Editing a nanobody against a MarR-type protein

The target is an HTH marR-type domain-containing protein from Bacillales.

Target sequence: MLNTYIKECLYFTANRLSRVITKMAEDEFAASGLSPTYAYLLMAVYEKEGISQKELGEILHLQPSTVTRLVEKLAVKGLVYNRVEGRMSLIYTTDKGKALEKVIHECWMNLRSRYGAILGHAEGDELSLRLYEVSDQLENKD

Starting nanobody, numbered sequentially rather than by an antibody scheme: DVQLQASGGGSVQAGGSLRLSCVASQNISNHWIMGWYRQVPGSQRERVALILYDTKLYAGSVEGRFTISRDNAKNSIYLQMNNLKPEDSAVYYCRAQWSRWYWGQGTQVTVSS

Predicted complex (target, then binder):
Amino acid sequence: MLNTYIKECLYFTANRLSRVITKMAEDEFAASGLSPTYAYLLMAVYEKEGISQKELGEILHLQPSTVTRLVEKLAVKGLVYNRVEGRMSLIYTTDKGKALEKVIHECWMNLRSRYGAILGHAEGDELSLRLYEVSDQLENKD
Amino acid sequence: DVQLQASGGGSVQAGGSLRLSCVASQNISNHWIMGWYRQVPGSQRERVALILYDTKLYAGSVEGRFTISRDNAKNSIYLQMNNLKPEDSAVYYCRAQWSRWYWGQGTQVTVSS
Repeated sequence: MLNTYIKECLYFTANRLSRVITKMAEDEFAASGLSPTYAYLLMAVYEKEGISQKELGEILHLQPSTVTRLVEKLAVKGLVYNRVEGRMSLIYTTDKGKALEKVIHECWMNLRSRYGAILGHAEGDELSLRLYEVSDQLENKD
Repeated sequence: DVQLQASGGGSVQAGGSLRLSCVASQNISNHWIMGWYRQVPGSQRERVALILYDTKLYAGSVEGRFTISRDNAKNSIYLQMNNLKPEDSAVYYCRAQWSRWYWGQGTQVTVSS
């Protein structure tokens, strides 16, 4: 009975996987000086300089208040700045923030390679996409 | 906002083939998640295929018969559907994501036995 509860329920298995992958991510992103959460926010800004806080929330799947707090902390660190244009708050990297792009990309590649070497690289990429799609289905199912 | 226009649906005999197309109103890239979903009346939409860069996922019921592909120069994705079965009859929708998900208009596929 316990074996069924542990192994046949997404609550337990997904949360266990989350803890395992988070530890790996923290280890690999340490070289950037940032936790993975802040590094992912910067990765979104690198992709689109002038990304709105609304767009950040949408792509990172974060509440608006969480995005605001994360952006403020990155701004205090001198890594980003915002510009209000009309009704939007647009986020840009500083020179210091842009200087981290190479290290952050390398951290991301190292994380992906690390679990890819264990799971199989194609299997790791397929699992990542499947988890993203499943999360979308469960969040948006009505 | 991105608009998606799906086309290529129609009626076909079982065992036949169709190719669906979906054209985006803006430039898309390999970093966009693109996909096809289908819906039979009274049921929820189900994922048929997804593509992100070179990674593809298929529903088990269509694996080996359907192929998703992407042509970024034409802002398009395609679904090649081979060996069609009556249970493949549905409205097919394309879907795209960069920051949020966008849905296309449906295109009807009807497979007669």

All structures and binding outcomes here are computational predictions, and none comes from an assay.

Problem: What's the verdict on Q97N/S99L, both in the binder's CDR3?

Solution: Favourable: predicted binding improves, and this design becomes the current lead. Ser99 only grazes the target's Glu55, Glu58 and Ile59, whereas Leu99 settles against Ile59, a natural hydrophobic partner. Asn97 stays against the target's Tyr132, though without Gln97's hydrogen bond in this model. The binder's Tyr37 gains a hydrogen bond to the target's Glu133, and its Trp101 meets Tyr132. Neither edit can be credited alone.

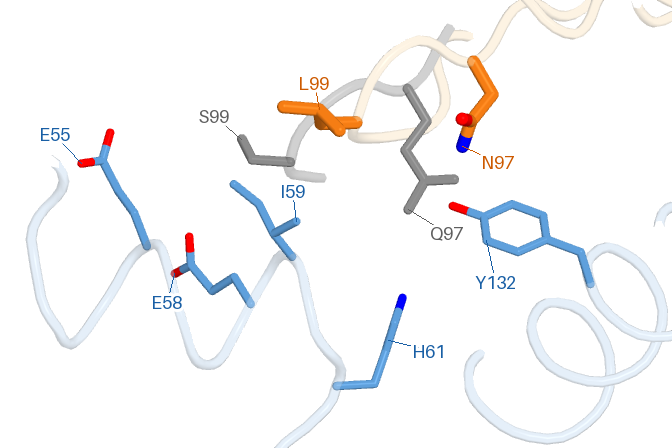
S99L and Q97N near the target's Glu58, Ile59 and Tyr132, with old side chains gray, new ones orange and target residues blue. Dashes in these pictures mark polar contacts in a single prediction; some don't hold up in repeat predictions, and the text doesn't count them.

Problem: How does N97L/L99M/W101M, all in CDR3, look for binding?

Solution: Poor; predicted binding deteriorates sharply. The pose shifts, with Met99 reaching the target's Tyr40, Met43, Ala44 and Glu47 as well as Ile59, while Leu97 stays on Tyr132. But Trp101 lay against the target's Tyr132, Glu133 and Asp136, hydrogen bonding to the last, and Met101 merely brushes Tyr132. The binder's Tyr37 also loses Glu133. The new contacts apparently cannot repay these losses.

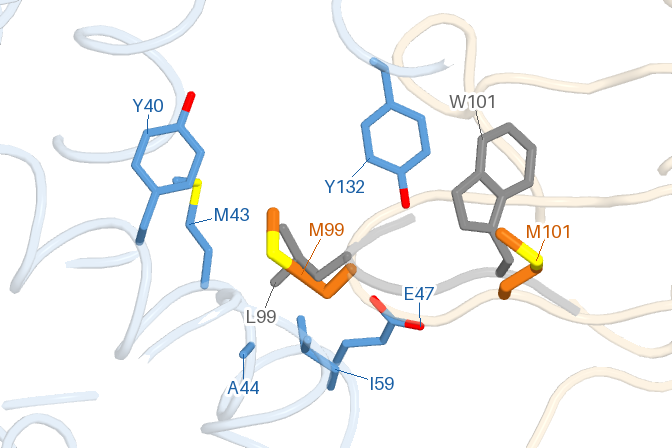
L99M and W101M, superposed, with the target's Tyr40, Met43, Ile59 and Tyr132.

Problem: Does L57A, in CDR2, make a better or a worse binder?

Solution: A much worse one, by prediction, with no reliable placement on the target. The binder's Leu57 rests against the target's Glu126, Leu129 and Arg130, a helical patch where a leucine and the carbon stems of two charged residues offer a nonpolar surface. Alanine is probably too short to cover it.

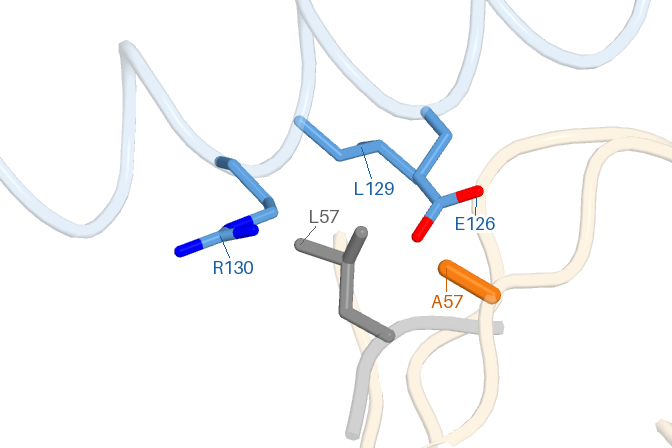
L57A beside the target's Glu126, Leu129 and Arg130.

Problem: What's the verdict on I33V/K56N/L57Y, spanning CDR1 and CDR2?

Solution: Unfavourable, with far weaker predicted binding and no trustworthy pose. In the current lead, Ile33 touches the target's Leu129 and Tyr132, and Lys56 scarcely reaches Glu126. Valine trims the first contact, while tyrosine puts a large ring in Leu57's place. Either could hurt, but their effects cannot be separated.

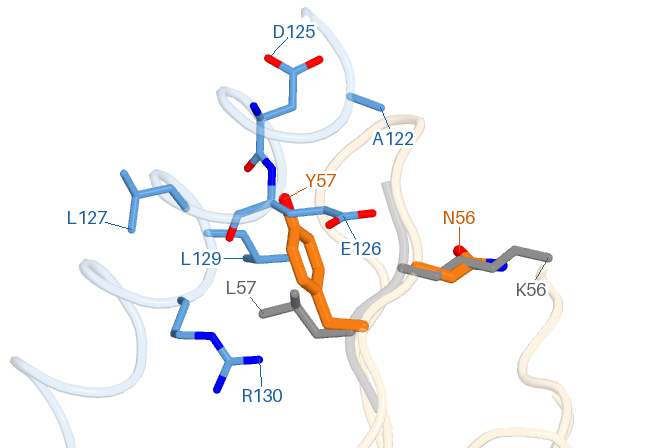
L57Y and K56N, superposed, near the target's Glu126, Leu129 and Arg130.

Problem: How does L50K/T55R/K56H, all in CDR2, look for binding?

Solution: Poor; modelled binding falls steeply, and the pose becomes uncertain. Leu50 sits against the target's Leu129 and Glu133, Thr55 against Asp125 and Glu126, and Lys56 at the margin. Positive charges might seem suited to these acidic neighbours, but long, charged side chains may fit badly where shorter ones pack closely.

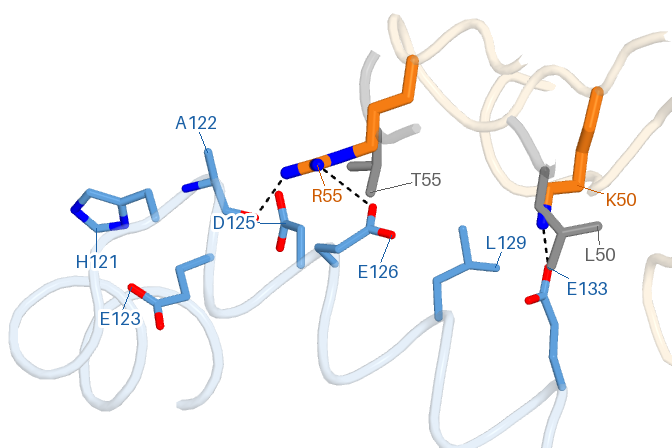
T55R and L50K with the target's Asp125, Glu126, Leu129 and Glu133.

Problem: Is the binder better or worse with L57F/N97W, in CDR2 and CDR3?

Solution: Far worse, the prediction says, with no dependable pose. Both edits put aromatic bulk at occupied sites: Leu57 on the target's Glu126, Leu129 and Arg130, and Asn97 on Tyr132. Crowding at either is plausible.

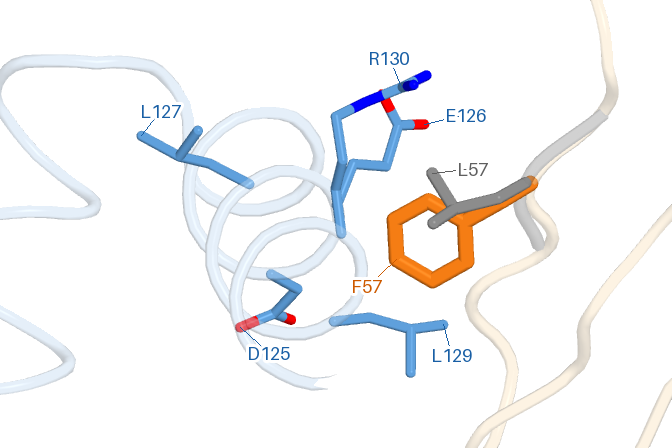
L57F, superposed, with the target's Glu126, Leu129 and Arg130.

Problem: What's the verdict on Y53R, in CDR2?

Solution: Favourable: computed binding improves, and this design takes over as the current lead. Neither Tyr53 nor Arg53 holds a steady contact with the target, so the contacts do not explain the gain.

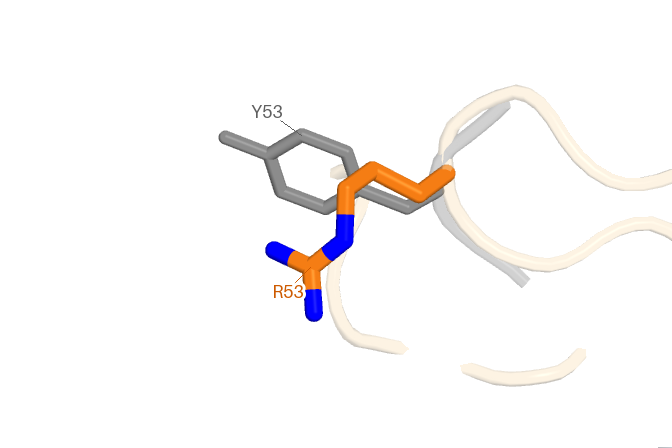
Y53R, with no target residue close enough to be drawn.

Problem: How does L57F look for binding on its own?

Solution: Poor; predicted binding drops a long way, and no convincing pose remains. Phenylalanine is hydrophobic like leucine, so nonpolar character is evidently not enough on the target's Glu126, Leu129 and Arg130. With alanine also faring badly, size and shape seem to matter.

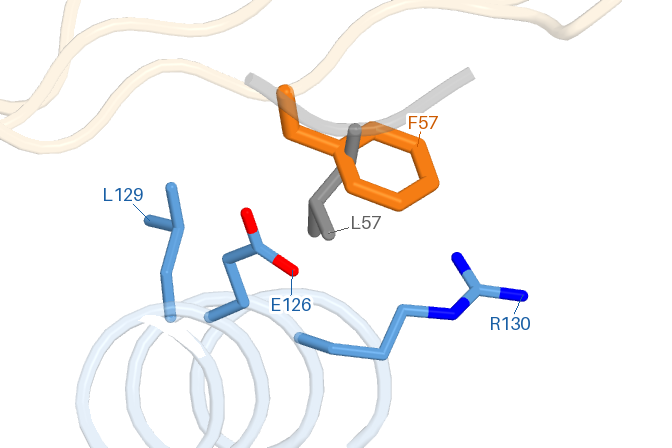
L57F against the target's Glu126, Leu129 and Arg130.

Problem: Does L50I, in CDR2, give a better or a worse binder?

Solution: Neither; predicted binding stays comparable, and the edit is not carried forward. Ile50 touches the target's Leu129 and Glu133 just as Leu50 does. This site appears to accept different branching when size and hydrophobicity are kept.

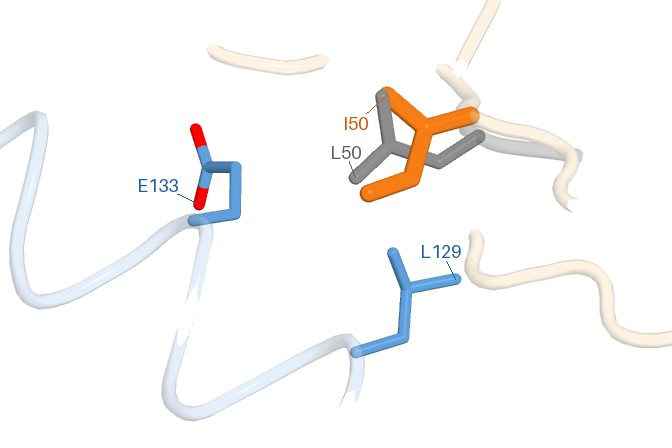
L50I beside the target's Leu129 and Glu133.

Problem: What's the verdict on I33D/L57T/L99F, one edit in each CDR?

Solution: Unfavourable, with much weaker expected binding and no reliable pose. Aspartate brings charge to where Ile33 meets the target's Leu129 and Tyr132. Threonine is smaller and more polar than Leu57, and phenylalanine adds bulk where Leu99 meets the target's Ile59. Any of the three could contribute.

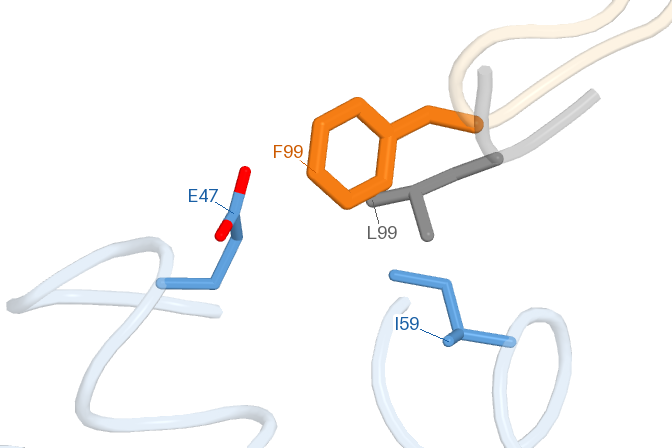
L99F, superposed, near the target's Glu47 and Ile59.

Problem: How does L57F/L99Y, in CDR2 and CDR3, look for binding?

Solution: Poor; computed binding deteriorates greatly, and the binder cannot be placed with confidence. Losing Leu57's fit on the target's Glu126, Leu129 and Arg130 could account for this, as L57F alone does similar damage. We learn little about tyrosine replacing Leu99 beside the target's Ile59.

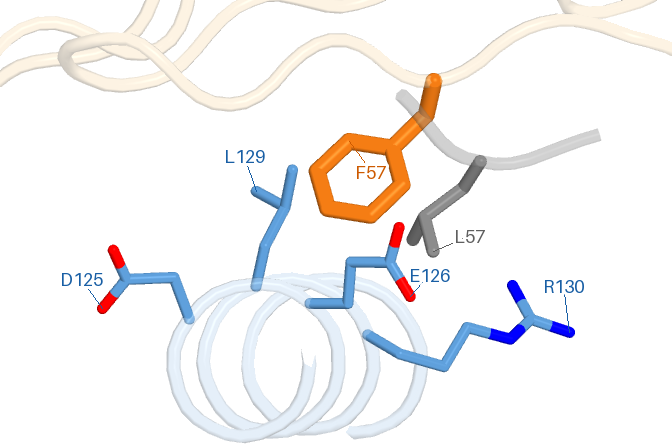
L57F with the target's Asp125, Glu126, Leu129 and Arg130.

Problem: Does pairing L50I/L57F in CDR2 improve or worsen the binder?

Solution: It is predicted to be far worse, again without a dependable pose. Both leucines touch the target's Leu129 in the current lead. Since L50I alone is neutral and L57F alone is harmful, Phe57 is the likely cause, and Ile50 does not rescue it.

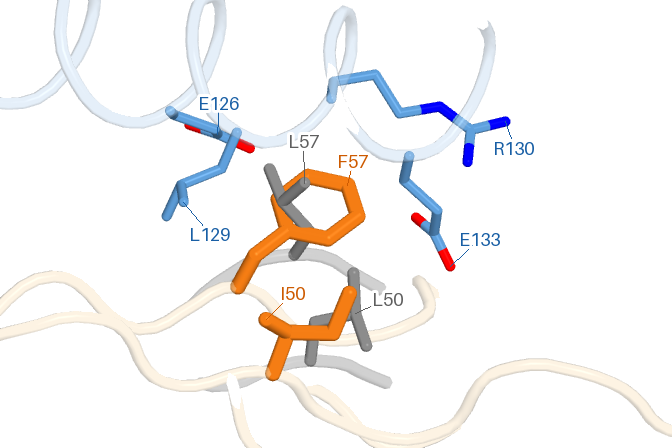
L57F and L50I with the target's Glu126, Leu129, Arg130 and Glu133.

Problem: What's the verdict on W98N, in CDR3?

Solution: Neutral. Predicted binding is about unchanged, and the current lead keeps Trp98. That tryptophan hydrogen bonds to the target's Glu47, whereas Asn98 has no steady partner. The binder's Arg100, however, gains a salt bridge to the target's Glu58, which may offset the loss.

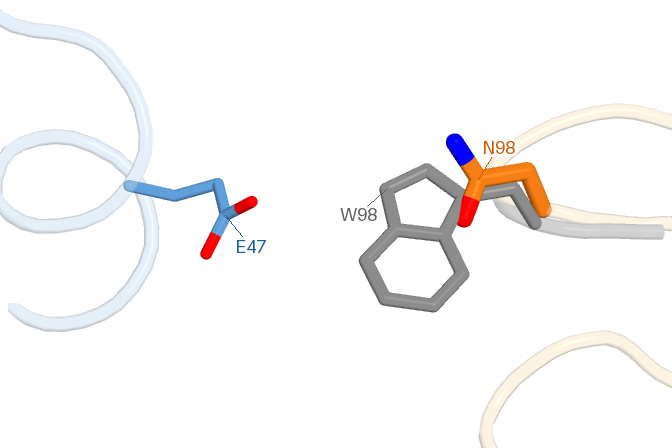
W98N beside the target's Glu47.

Problem: How does L52N/N97L, in CDR2 and CDR3, look for binding?

Solution: Poor; modelled binding weakens greatly. Asn52 still touches the target's Leu129, as Leu52 does. In the current lead's model, Asn97 hydrogen bonds to the target's Tyr132, and Leu97 keeps the packing but cannot supply that bond. The binder's Trp101 also loses Tyr132 and Glu133. Disturbance around Tyr132 is a plausible cause, though neither edit is tested alone.

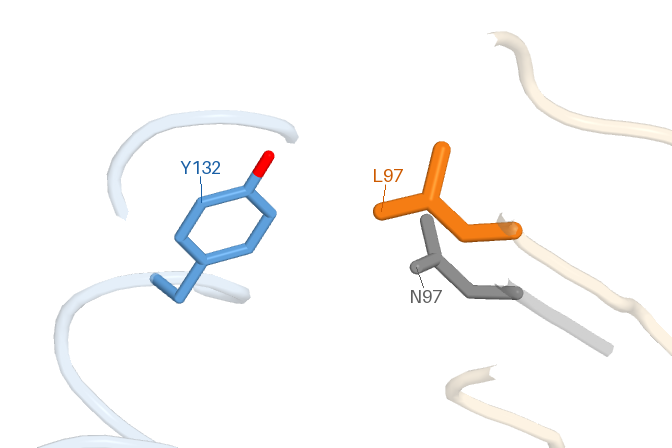
N97L beside the target's Tyr132.

Problem: Does L57V/R95N, in CDR2 and CDR3, make a better or a worse binder?

Solution: A much worse one, by prediction. The shorter Val57 keeps the target's Leu129 but no longer reaches Glu126 or Arg130. Neutral Asn95 gives up Arg95's salt bridge to the target's Asp136, and the binder's Trp101 slips off Tyr132. Lost packing and lost charge pairing may both count.

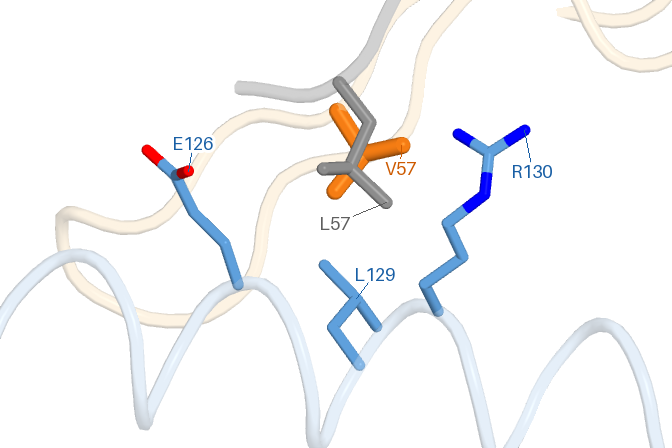
L57V with the target's Glu126, Leu129 and Arg130.

Problem: What's the verdict on M34V/L52K/D54E, spanning CDR1 and CDR2?

Solution: Favourable: predicted binding improves, making this design the current lead. Lys52 lies against the target's Leu129 as Leu52 did, presumably through its carbon stem, while the binder's Leu50 loses that contact. Positions 34 and 54 have no steady target contact before or after. Lysine's charge might suit the target's acidic surface, but no new salt bridge appears, and the gain cannot be assigned to one edit.

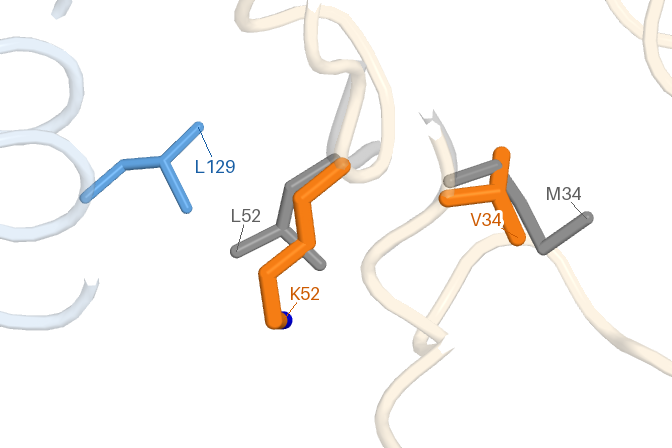
L52K and M34V, with the target's Leu129.

Problem: How does R53K/L99N, in CDR2 and CDR3, look for binding?

Solution: Poor; expected binding declines steeply. Arg53 lies near the target's like-charged Arg112 in the current lead, and Lys53 has no steady contact. Asn99 trades Leu99's packing on the target's Glu47 and Ile59 for a hydrogen bond to Glu58. Although the binder's Trp98 picks up Ile59, Asn97 loses Tyr132 and Trp101 loses Glu133. A polar residue at 99 may unsettle the loop, but R53K could also contribute.

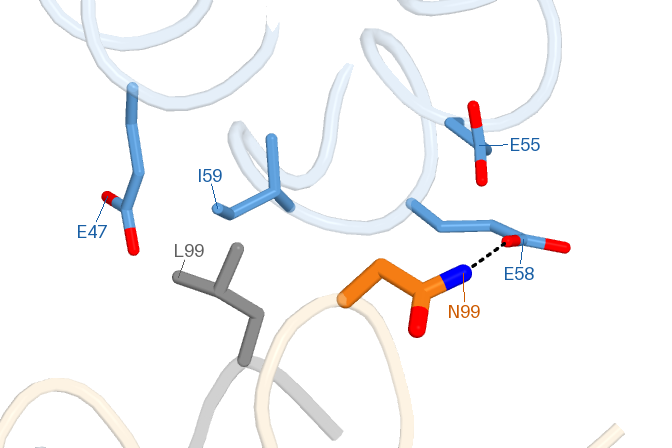
L99N among the target's Glu47, Glu55, Glu58 and Ile59.

Problem: Is the binder better or worse with R53N/N97T/W101R, across CDR2 and CDR3?

Solution: Far worse, according to the prediction. Asn53 drops the close approach to the target's Arg112, and Thr97 loses both packing and hydrogen bonding with Tyr132. Arg101 forms salt bridges to the target's Asp136 and Asp142, but gives up Trp101's contacts with Tyr132 and Glu133. The added charge pairs apparently cannot make up for what the three edits remove.

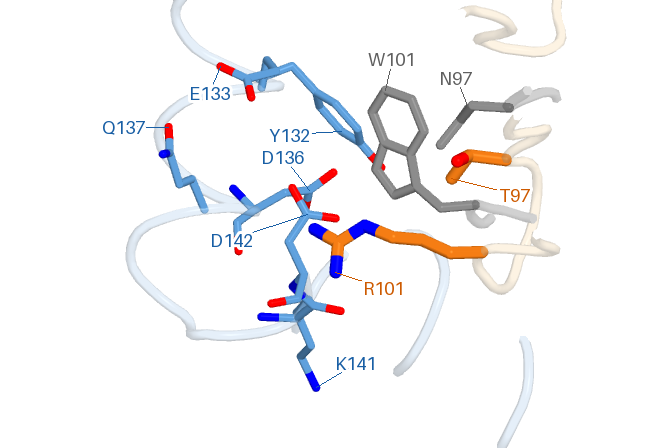
W101R and N97T near the target's Tyr132, Glu133, Asp136 and Asp142.

The best design overall carries M34V/L52K/Y53R/D54E/Q97N/S99L. It is predicted to bind far better than the starting nanobody, with a confidently modelled interface.

Final sequence: DVQLQASGGGSVQAGGSLRLSCVASQNISNHWIVGWYRQVPGSQRERVALIKRETKLYAGSVEGRFTISRDNAKNSIYLQMNNLKPEDSAVYYCRANWLRWYWGQGTQVTVSS

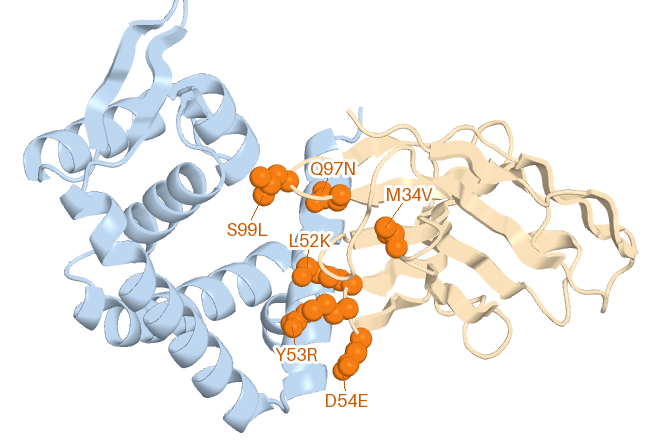
The final complex, with the target pale blue, the binder pale orange and side chains that differ from the start as orange spheres.

The predictions favour a binder that covers the target's helical stretch from Asp125 to Asp136. The clearest preference is leucine at binder position 57, against the target's Glu126, Leu129 and Arg130. Alanine and phenylalanine each do great harm alone, and every other design that replaces it also fares badly. Nearby, the favoured arrangement has hydrophobic Ile33, compact Thr55, leucine or isoleucine at 50, and a side chain at 52 that can lie on the target's Leu129, as lysine does.

Around the target's Tyr132, Glu133 and Asp136, the predictions favour packing combined with polar bonds. The binder's Asn97 hydrogen bonds to Tyr132, framework residues Tyr37 and Arg47 engage Glu133, and Arg95 pairs with Asp136, while the broad ring of Trp101 spans all three. Leu99 adds a hydrophobic contact with the target's Ile59. These preferences are less certain, since they rest on modelled contacts and combined edits. Trp98 appears replaceable, and Arg53 helps for reasons the contacts do not reveal.

The predictions argue against shrinking or enlarging Leu57, loosening the binder's hold on the target's Tyr132, and giving up close packing for a new charge pair or hydrogen bond.